How does a small protein grip a surface crowded with positive charge? The target here, the ribonuclease P protein component from Hyphomicrobiales, offers a site where flexible arginines and lysines surround nonpolar side chains and exposed backbone. A binder must accommodate all of these while replacing the water that solvates them.

The target sequence is: MARLRTLKDRRDFVRLKSGRRWVTPAFVLQAAPQPEDIKAGGPRFGFTVSRHAVAHQGPQGRKRGGAVRRNRARRRLKEAVRRVAPVDARPDFDYVVVGRAAALERDFDDLLKDLQKAFAKVHGAERQAKRHRASQRAKGA

The starting design, a helical minibinder of 91 residues, is: SEEEALELYIEYLDFLQDNYQQEFEDLAEEAVTNEELAEELKKAAQRLKRKVEREKKAVKSEEAKEALQDFIDAINRWIKEFERILEKLNQ

The predicted pose of the binder on its target:
Amino acid sequence: MARLRTLKDRRDFVRLKSGRRWVTPAFVLQAAPQPEDIKAGGPRFGFTVSRHAVAHQGPQGRKRGGAVRRNRARRRLKEAVRRVAPVDARPDFDYVVVGRAAALERDFDDLLKDLQKAFAKVHGAERQAKRHRASQRAKGA
Amino acid sequence: SEEEALELYIEYLDFLQDNYQQEFEDLAEEAVTNEELAEELKKAAQRLKRKVEREKKAVKSEEAKEALQDFIDAINRWIKEFERILEKLNQ
Repeated sequence: MARLRTLKDRRDFVRLKSGRRWVTPAFVLQAAPQPEDIKAGGPRFGFTVSRHAVAHQGPQGRKRGGAVRRNRARRRLKEAVRRVAPVDARPDFDYVVVGRAAALERDFDDLLKDLQKAFAKVHGAERQAKRHRASQRAKGA
Repeated sequence: SEEEALELYIEYLDFLQDNYQQEFEDLAEEAVTNEELAEELKKAAQRLKRKVEREKKAVKSEEAKEALQDFIDAINRWIKEFERILEKLNQ
């Protein structure tokens, strides 16, 4: 089954907002290590799209189509993750993709490229931090 | 601040709604050929609806009530979809 594992807990929402992040035109990728007591068997993903980022004014000034637009943006981002995550996501990590308005219209191949770069950035910066801490431990021993 | 806490709460509600939406969409594809799963999903959505309705009654902020109502509206759409699936499975 190729279904992505999803995040629904408040603790996960809070933890991921404090994690590493990378901003692109269409989304923000957030990443954090899974809690030690989680036995997920692979990466987990959350998706959210700001209610205000995709709202638009319809005829007569009323906001229209918010749920439809949010669902479309989310589906585009989910499909991008399904294609990129097998190579770039790490099994002991959780991720949240926060959609922005550009997610509705950005070329899908550009979404894929953005996402590949975002994974590299959130893990590259974390890898550098881990090497720094490991070096500090070795010196202190 | 009280304003920042409300904003964060509403962001959490949007996060929760979006991830339930995704999970129910994925499982609905399986439920098209699985009556037991379709029944389970309908019951799960009904339980979630009762929880969200209770939360809506408890909050004071009108903005929070509006976000919770959007969530309820989404759940009602999920329940209708599962009812349609069950109807087709029983033909």

All structures and binding effects described here are computed, not measured. Each design modifies the current lead, the best sequence so far, and substitutions always refer to the binder.

## Positions 17 and 18

Is predicted binding stronger or weaker with Q17I/D18E? Much weaker, so the starting design remains the current lead. Binder Q17 only grazes target R70, but binder D18 forms a salt bridge with it and hydrogen bonds to target T48 and the V49 backbone. The variant cannot be placed reliably on the target. Lengthening D18 may upset that network, though the paired change leaves the cause open.

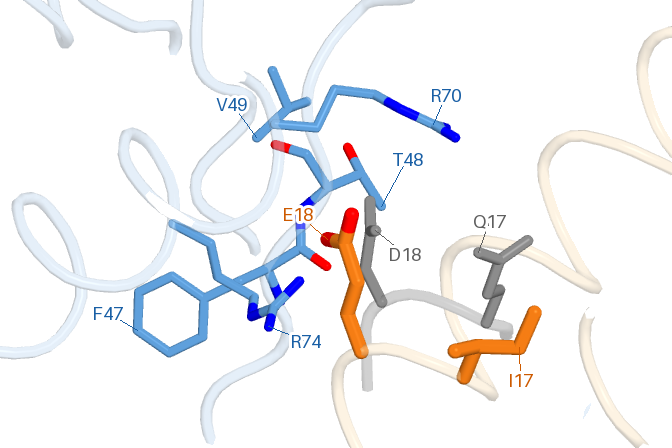
Q17I/D18E is shown near target T48, V49 and R70, with old side chains gray, new ones orange and target residues blue. The close-ups each come from a single predicted structure, whose polar contacts are dashed; the text counts only contacts that most of the models share.

## Position 21

Does Q21E improve or worsen modelled binding? It worsens it and is dropped. Binder Q21 rests against target N71 and R74, whereas glutamate pairs with target R70, and binder Q22 also stops packing against target R74. The new salt bridge apparently fails to repay the lost packing.

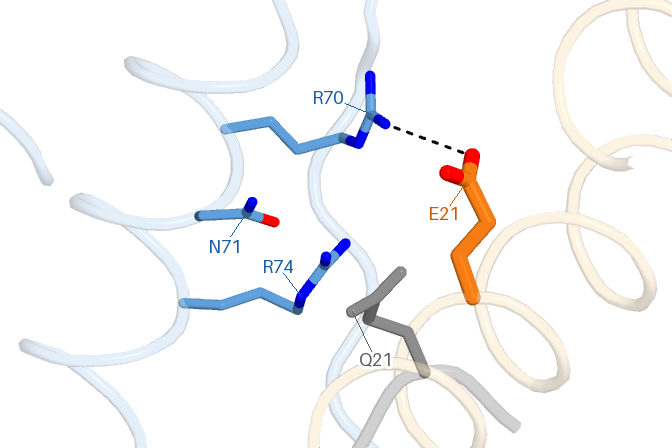
Q21E is shown with target R70, N71 and R74.

## Position 12

What does Y12R do to predicted affinity? It reduces it, so tyrosine stays. Binder Y12 lies against target R10 and F13, and no dependable bound arrangement emerges with arginine. Losing the ring and adding positive charge beside target R10 are both plausible causes.

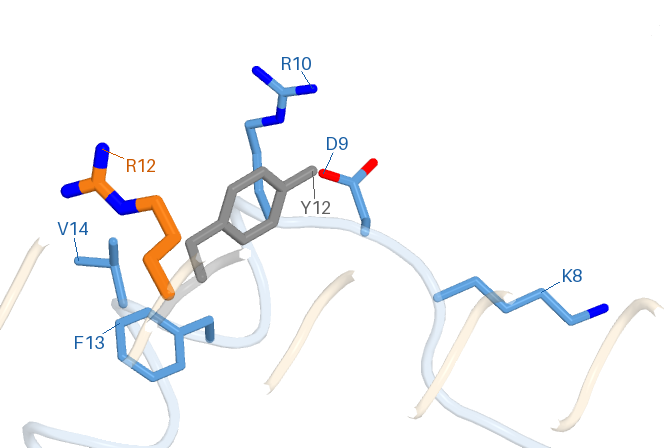
Y12R is shown with target K8, R10 and F13.

## Position 14

Would D14S be expected to outcompete the current lead? Plausibly not; they look evenly matched, and aspartate stays. Binder D14 forms salt bridges with target R51 and R70, which serine hardly reaches. Those bridges seem to add little, perhaps because water solvates the charges nearly as well.

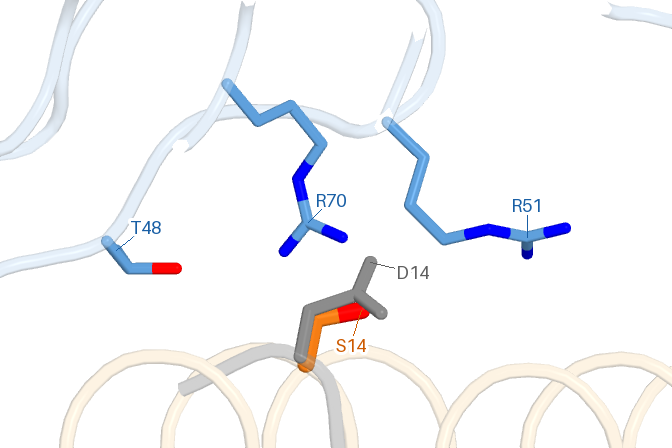
D14S is shown with target T48, R51 and R70.

## Position 15

What consequence does F15Y have for binding? It is predicted to become stronger, and this design becomes the current lead. Binder F15 nestles among target L7, K8, F13, T48 and V96. Tyrosine preserves most of that packing and adds a hydrogen bond to the target L7 backbone, which probably explains the gain.

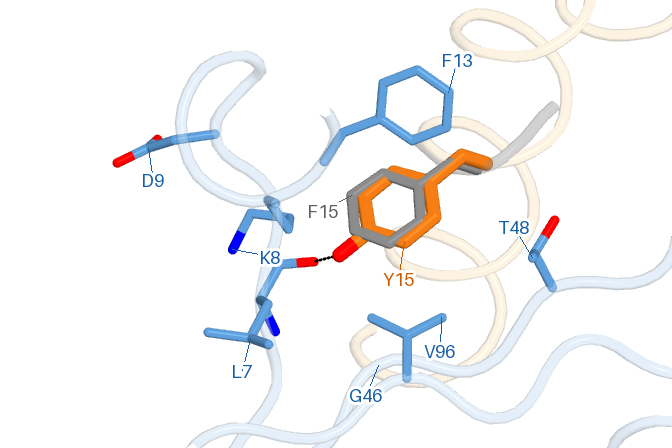
F15Y is shown with target L7, F13, T48 and V96.

## Positions 21 and 22

Stronger or weaker: which describes the computed binding of Q21E/Q22N? Neither; it is about equal, and the pair is not kept. Binder E21 this time retains glutamine's packing against target N71 and R74. Binder N22 preserves the hydrogen bond to target R74 and adds one from its own backbone to target K78. The interface changes little, although opposing effects could be cancelling.

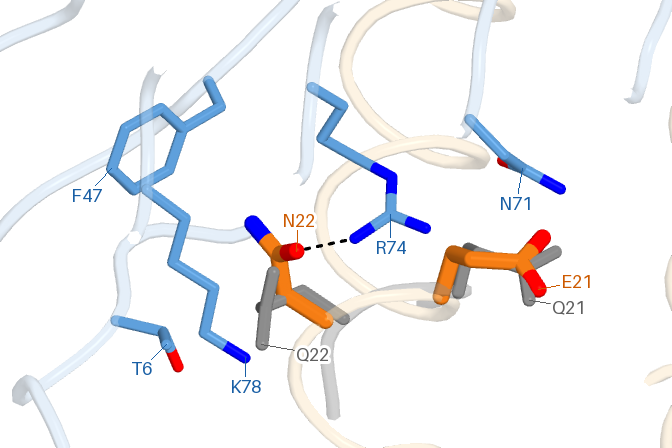
Q21E/Q22N is shown with target N71, R74 and K78.

## Position 18

Does D18N help or hurt predicted binding? It hurts greatly and is discarded. Asparagine merely leans on target R74, giving up aspartate's salt bridge to target R70 and its hydrogen bonds to target T48 and the V49 backbone. Since the side chains are similar in size, the carboxylate itself appears to matter.

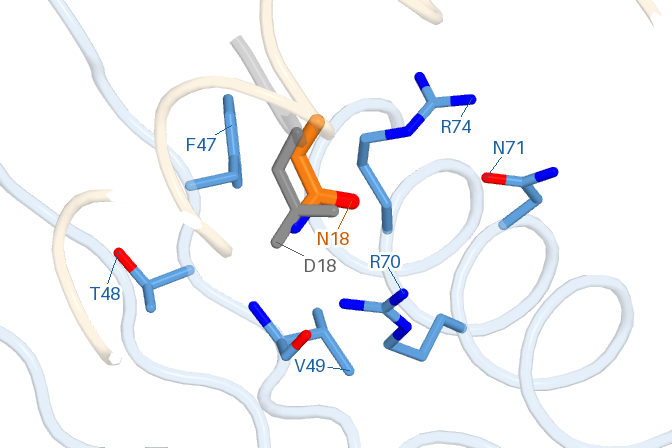
D18N is shown with target T48, V49, R70 and R74.

## Positions 25 and 30

How does E25L/E30D affect computed affinity? It reduces it sharply, and the current lead stands. Binder E25 pairs with target R74 and R75, and binder E30 with target R3, but the variant yields no trustworthy complex. Removing one acid and shortening the other could each contribute.

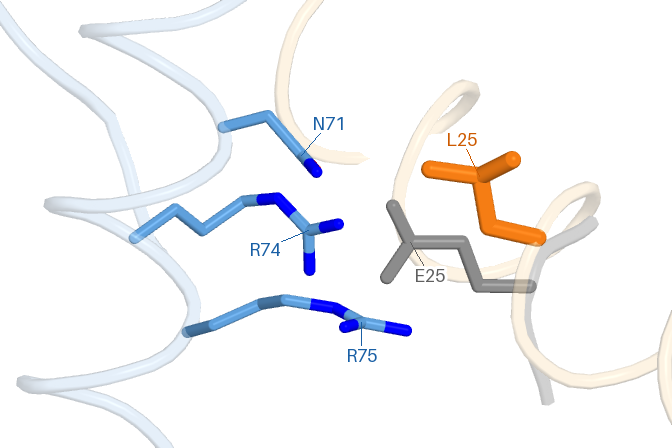
E25L is shown with target N71, R74 and R75.

## Positions 19 and 70

Would N19Q/D70R outcompete the current lead? Yes, it is predicted to, and both substitutions carry forward. Binder Q19 keeps asparagine's hydrogen bond to the target F47 backbone and also reaches target K8 and G46. Binder Y12 gains a hydrogen bond to the target R10 backbone.

On the binder's third helix, D70R trades a salt bridge with target R51 for packing that brings like charges together, while binder D14 and E30 lose bridges to target R70 and R3, respectively. Glutamine's reach is an appealing explanation, but neither substitution is tested alone.

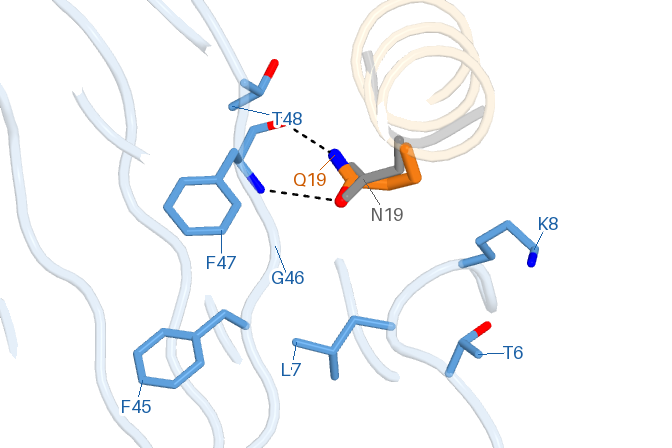
N19Q is shown with target K8, G46 and F47.

## Glutamate at 19

What follows for binding from Q19E? It is modelled as far weaker, so glutamine stays. Glutamate touches target T6 in place of K8 and G46 and loses the bond to the target F47 backbone. Binder D18 also loses its hydrogen bond to target T48. An amide can donate hydrogen bonds and a carboxylate cannot, which may be the deciding difference.

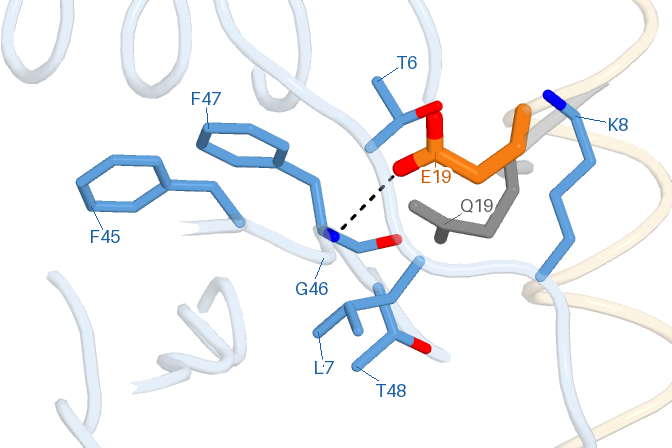
Q19E is shown with target T6, K8, G46 and F47.

## Histidine at 19

Is the Q19H design expected to bind more strongly or more weakly? Far more weakly, and it is set aside. Histidine keeps contact with target K8 but loses target G46 and the F47 backbone bond. Binder Y20 also loses its packing against target K8, and binder E23 its salt bridge there. The rigid ring probably cannot reproduce the amide's geometry.

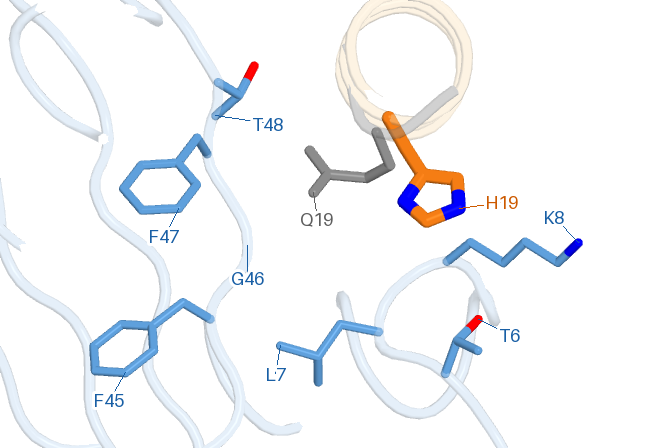
Q19H is shown with target K8, G46 and F47.

## Positions 8 and 23

Does L8E/E23Y improve or worsen computed binding? It worsens it greatly, and neither change is kept. Binder L8 sits against target F13 and K17, which glutamate only skims. Binder E23 forms a salt bridge with target K8, whereas tyrosine finds no lasting partner. Binder Y15 also loses contact with target V96, so the disruption spreads and cannot be assigned to either substitution.

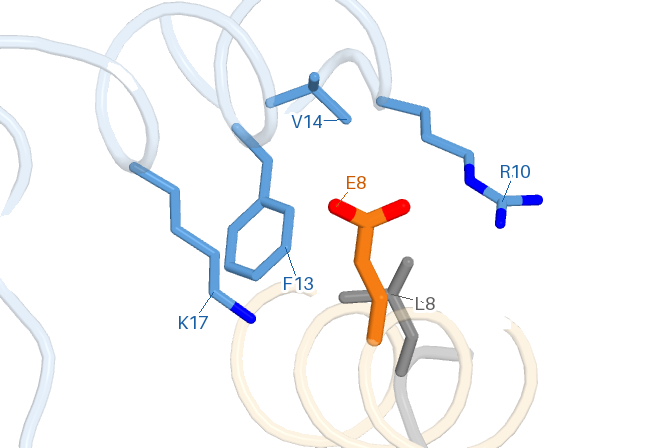
L8E is shown with target F13, V14 and K17.

## Positions 9 and 25

What does Y9E/E25D do to predicted affinity? It leaves it about the same, and the current lead is retained. Binder E9 forms a salt bridge with target R10, which tyrosine only brushed. The shorter binder D25 keeps the bridge to target R74 but loses R75. Gain and loss may balance, or both may be small.

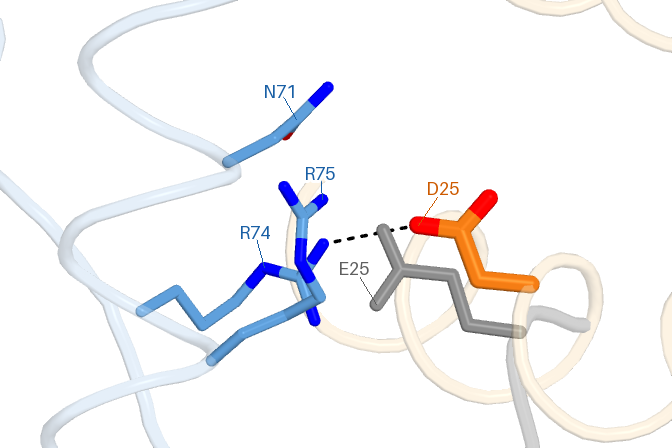
E25D is shown with target N71, R74 and R75.

## Positions 12 and 25

Would Y12W/E25Y beat the current lead to the target? No, it is predicted to lose and is dropped. Binder W12 still covers target D9, R10 and F13 but lacks tyrosine's hydrogen bonds to the target K8 and R10 backbone. Binder Y25 makes no stable contact where glutamate bridged target R74 and R75. Either loss of polar contacts could be responsible.

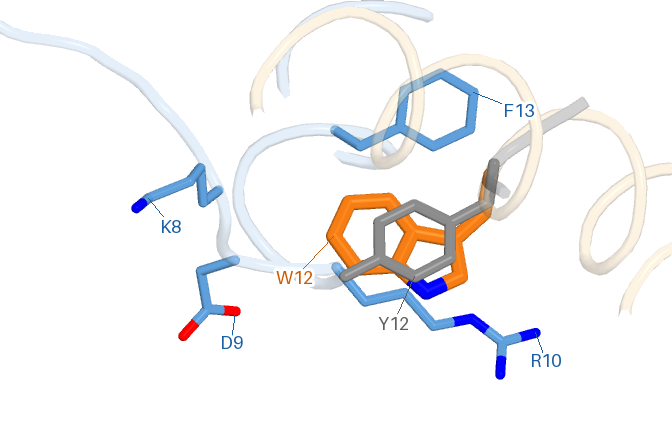
Y12W is shown with target K8, D9, R10 and F13.

## Positions 22 and 30

What effect does Q22N/E30R have on binding? It is computed to become stronger, making this design the current lead. At binder position 22, packing against target K78 gives way to packing and a hydrogen bond with target R74. Binder E30 has no steady partner by now, whereas arginine reaches target M1. Either contact may help, and the pair shares the credit.

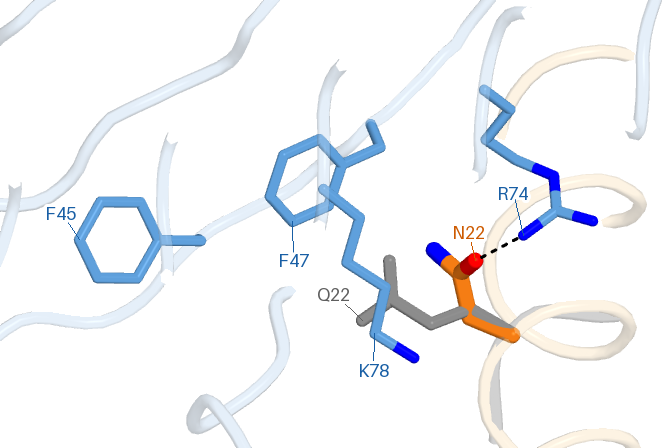
Q22N is shown with target F47, R74 and K78.

## Position 8

Is modelled binding stronger or weaker with L8S? Neither; it is about equal, and leucine stays. Serine gives up leucine's packing against target F13 and K17 and only grazes target R10 and F13. This suggests that packing at this end of the binder helix is dispensable.

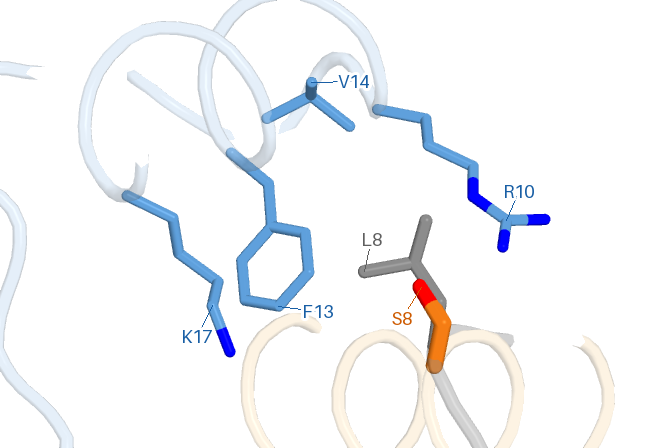
L8S is shown with target R10, F13 and K17.

## Positions 15 and 21

Does Y15V/Q21Y improve or worsen predicted binding? It worsens it severely and is not kept. Binder Y15 lies among target L7, F13, G46, T48 and V96, and binder Q21 against target N71 and R74. The variant has no convincing placement. Valine is probably too small to replace the ring, but added bulk at 21 could also interfere.

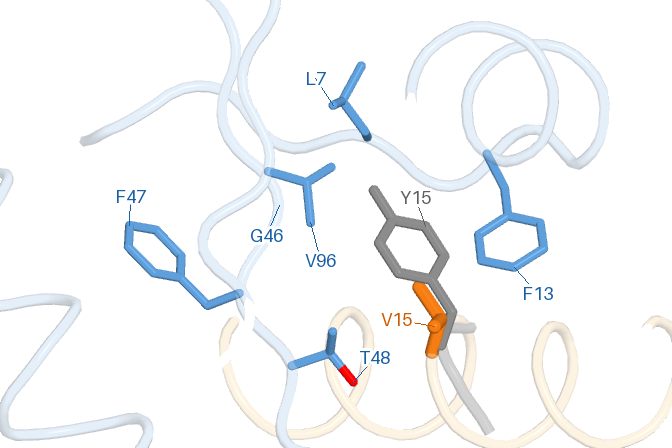
Y15V is shown with target L7, F13, T48 and V96.

## What this target wants

The best design overall carries F15Y/N19Q/Q22N/E30R/D70R. It is predicted to bind far better than the start, with a confidently modelled interface.

Its sequence is: SEEEALELYIEYLDYLQDQYQNEFEDLAERAVTNEELAEELKKAAQRLKRKVEREKKAVKSEEAKEALQRFIDAINRWIKEFERILEKLNQ

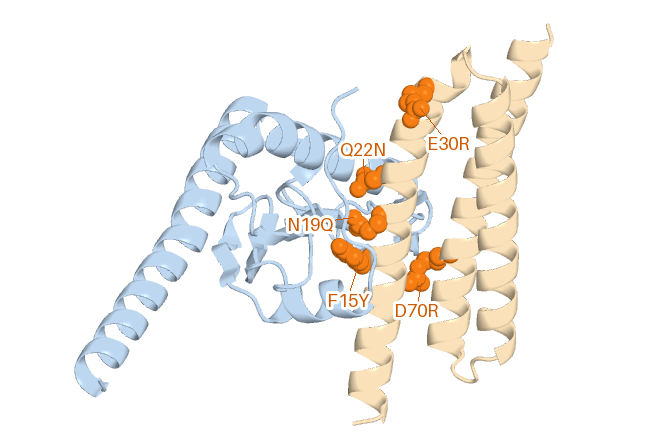
The final complex shows the target in pale blue and the binder in pale orange, with side chains that differ from the start as orange spheres.

The predictions favor a binder helix that combines aromatic packing with hydrogen bonds to the target's backbone. Binder Y12 and Y15 do both, around target F13 and the preceding loop. Binder position 18 favors aspartate, which links target T48, V49 and R70, and position 19 favors a neutral amide that meets the target F47 backbone.

Around this core, the favored binder has amides at 21 and 22 beside target R74, and acids at 23 and 25 facing target K8, R74 and R75. The evidence for those acids, as for binder N22, R30 and R70, comes only from paired substitutions. Binder positions 8 and 14 each tolerate serine.

The predictions disfavor asparagine at binder position 18, glutamate or histidine at 19, arginine at 12, and probably a small side chain at 15. They also discourage adding acids simply because the target is positive: a charge appears worthwhile only where it preserves the packing and hydrogen bonds around it.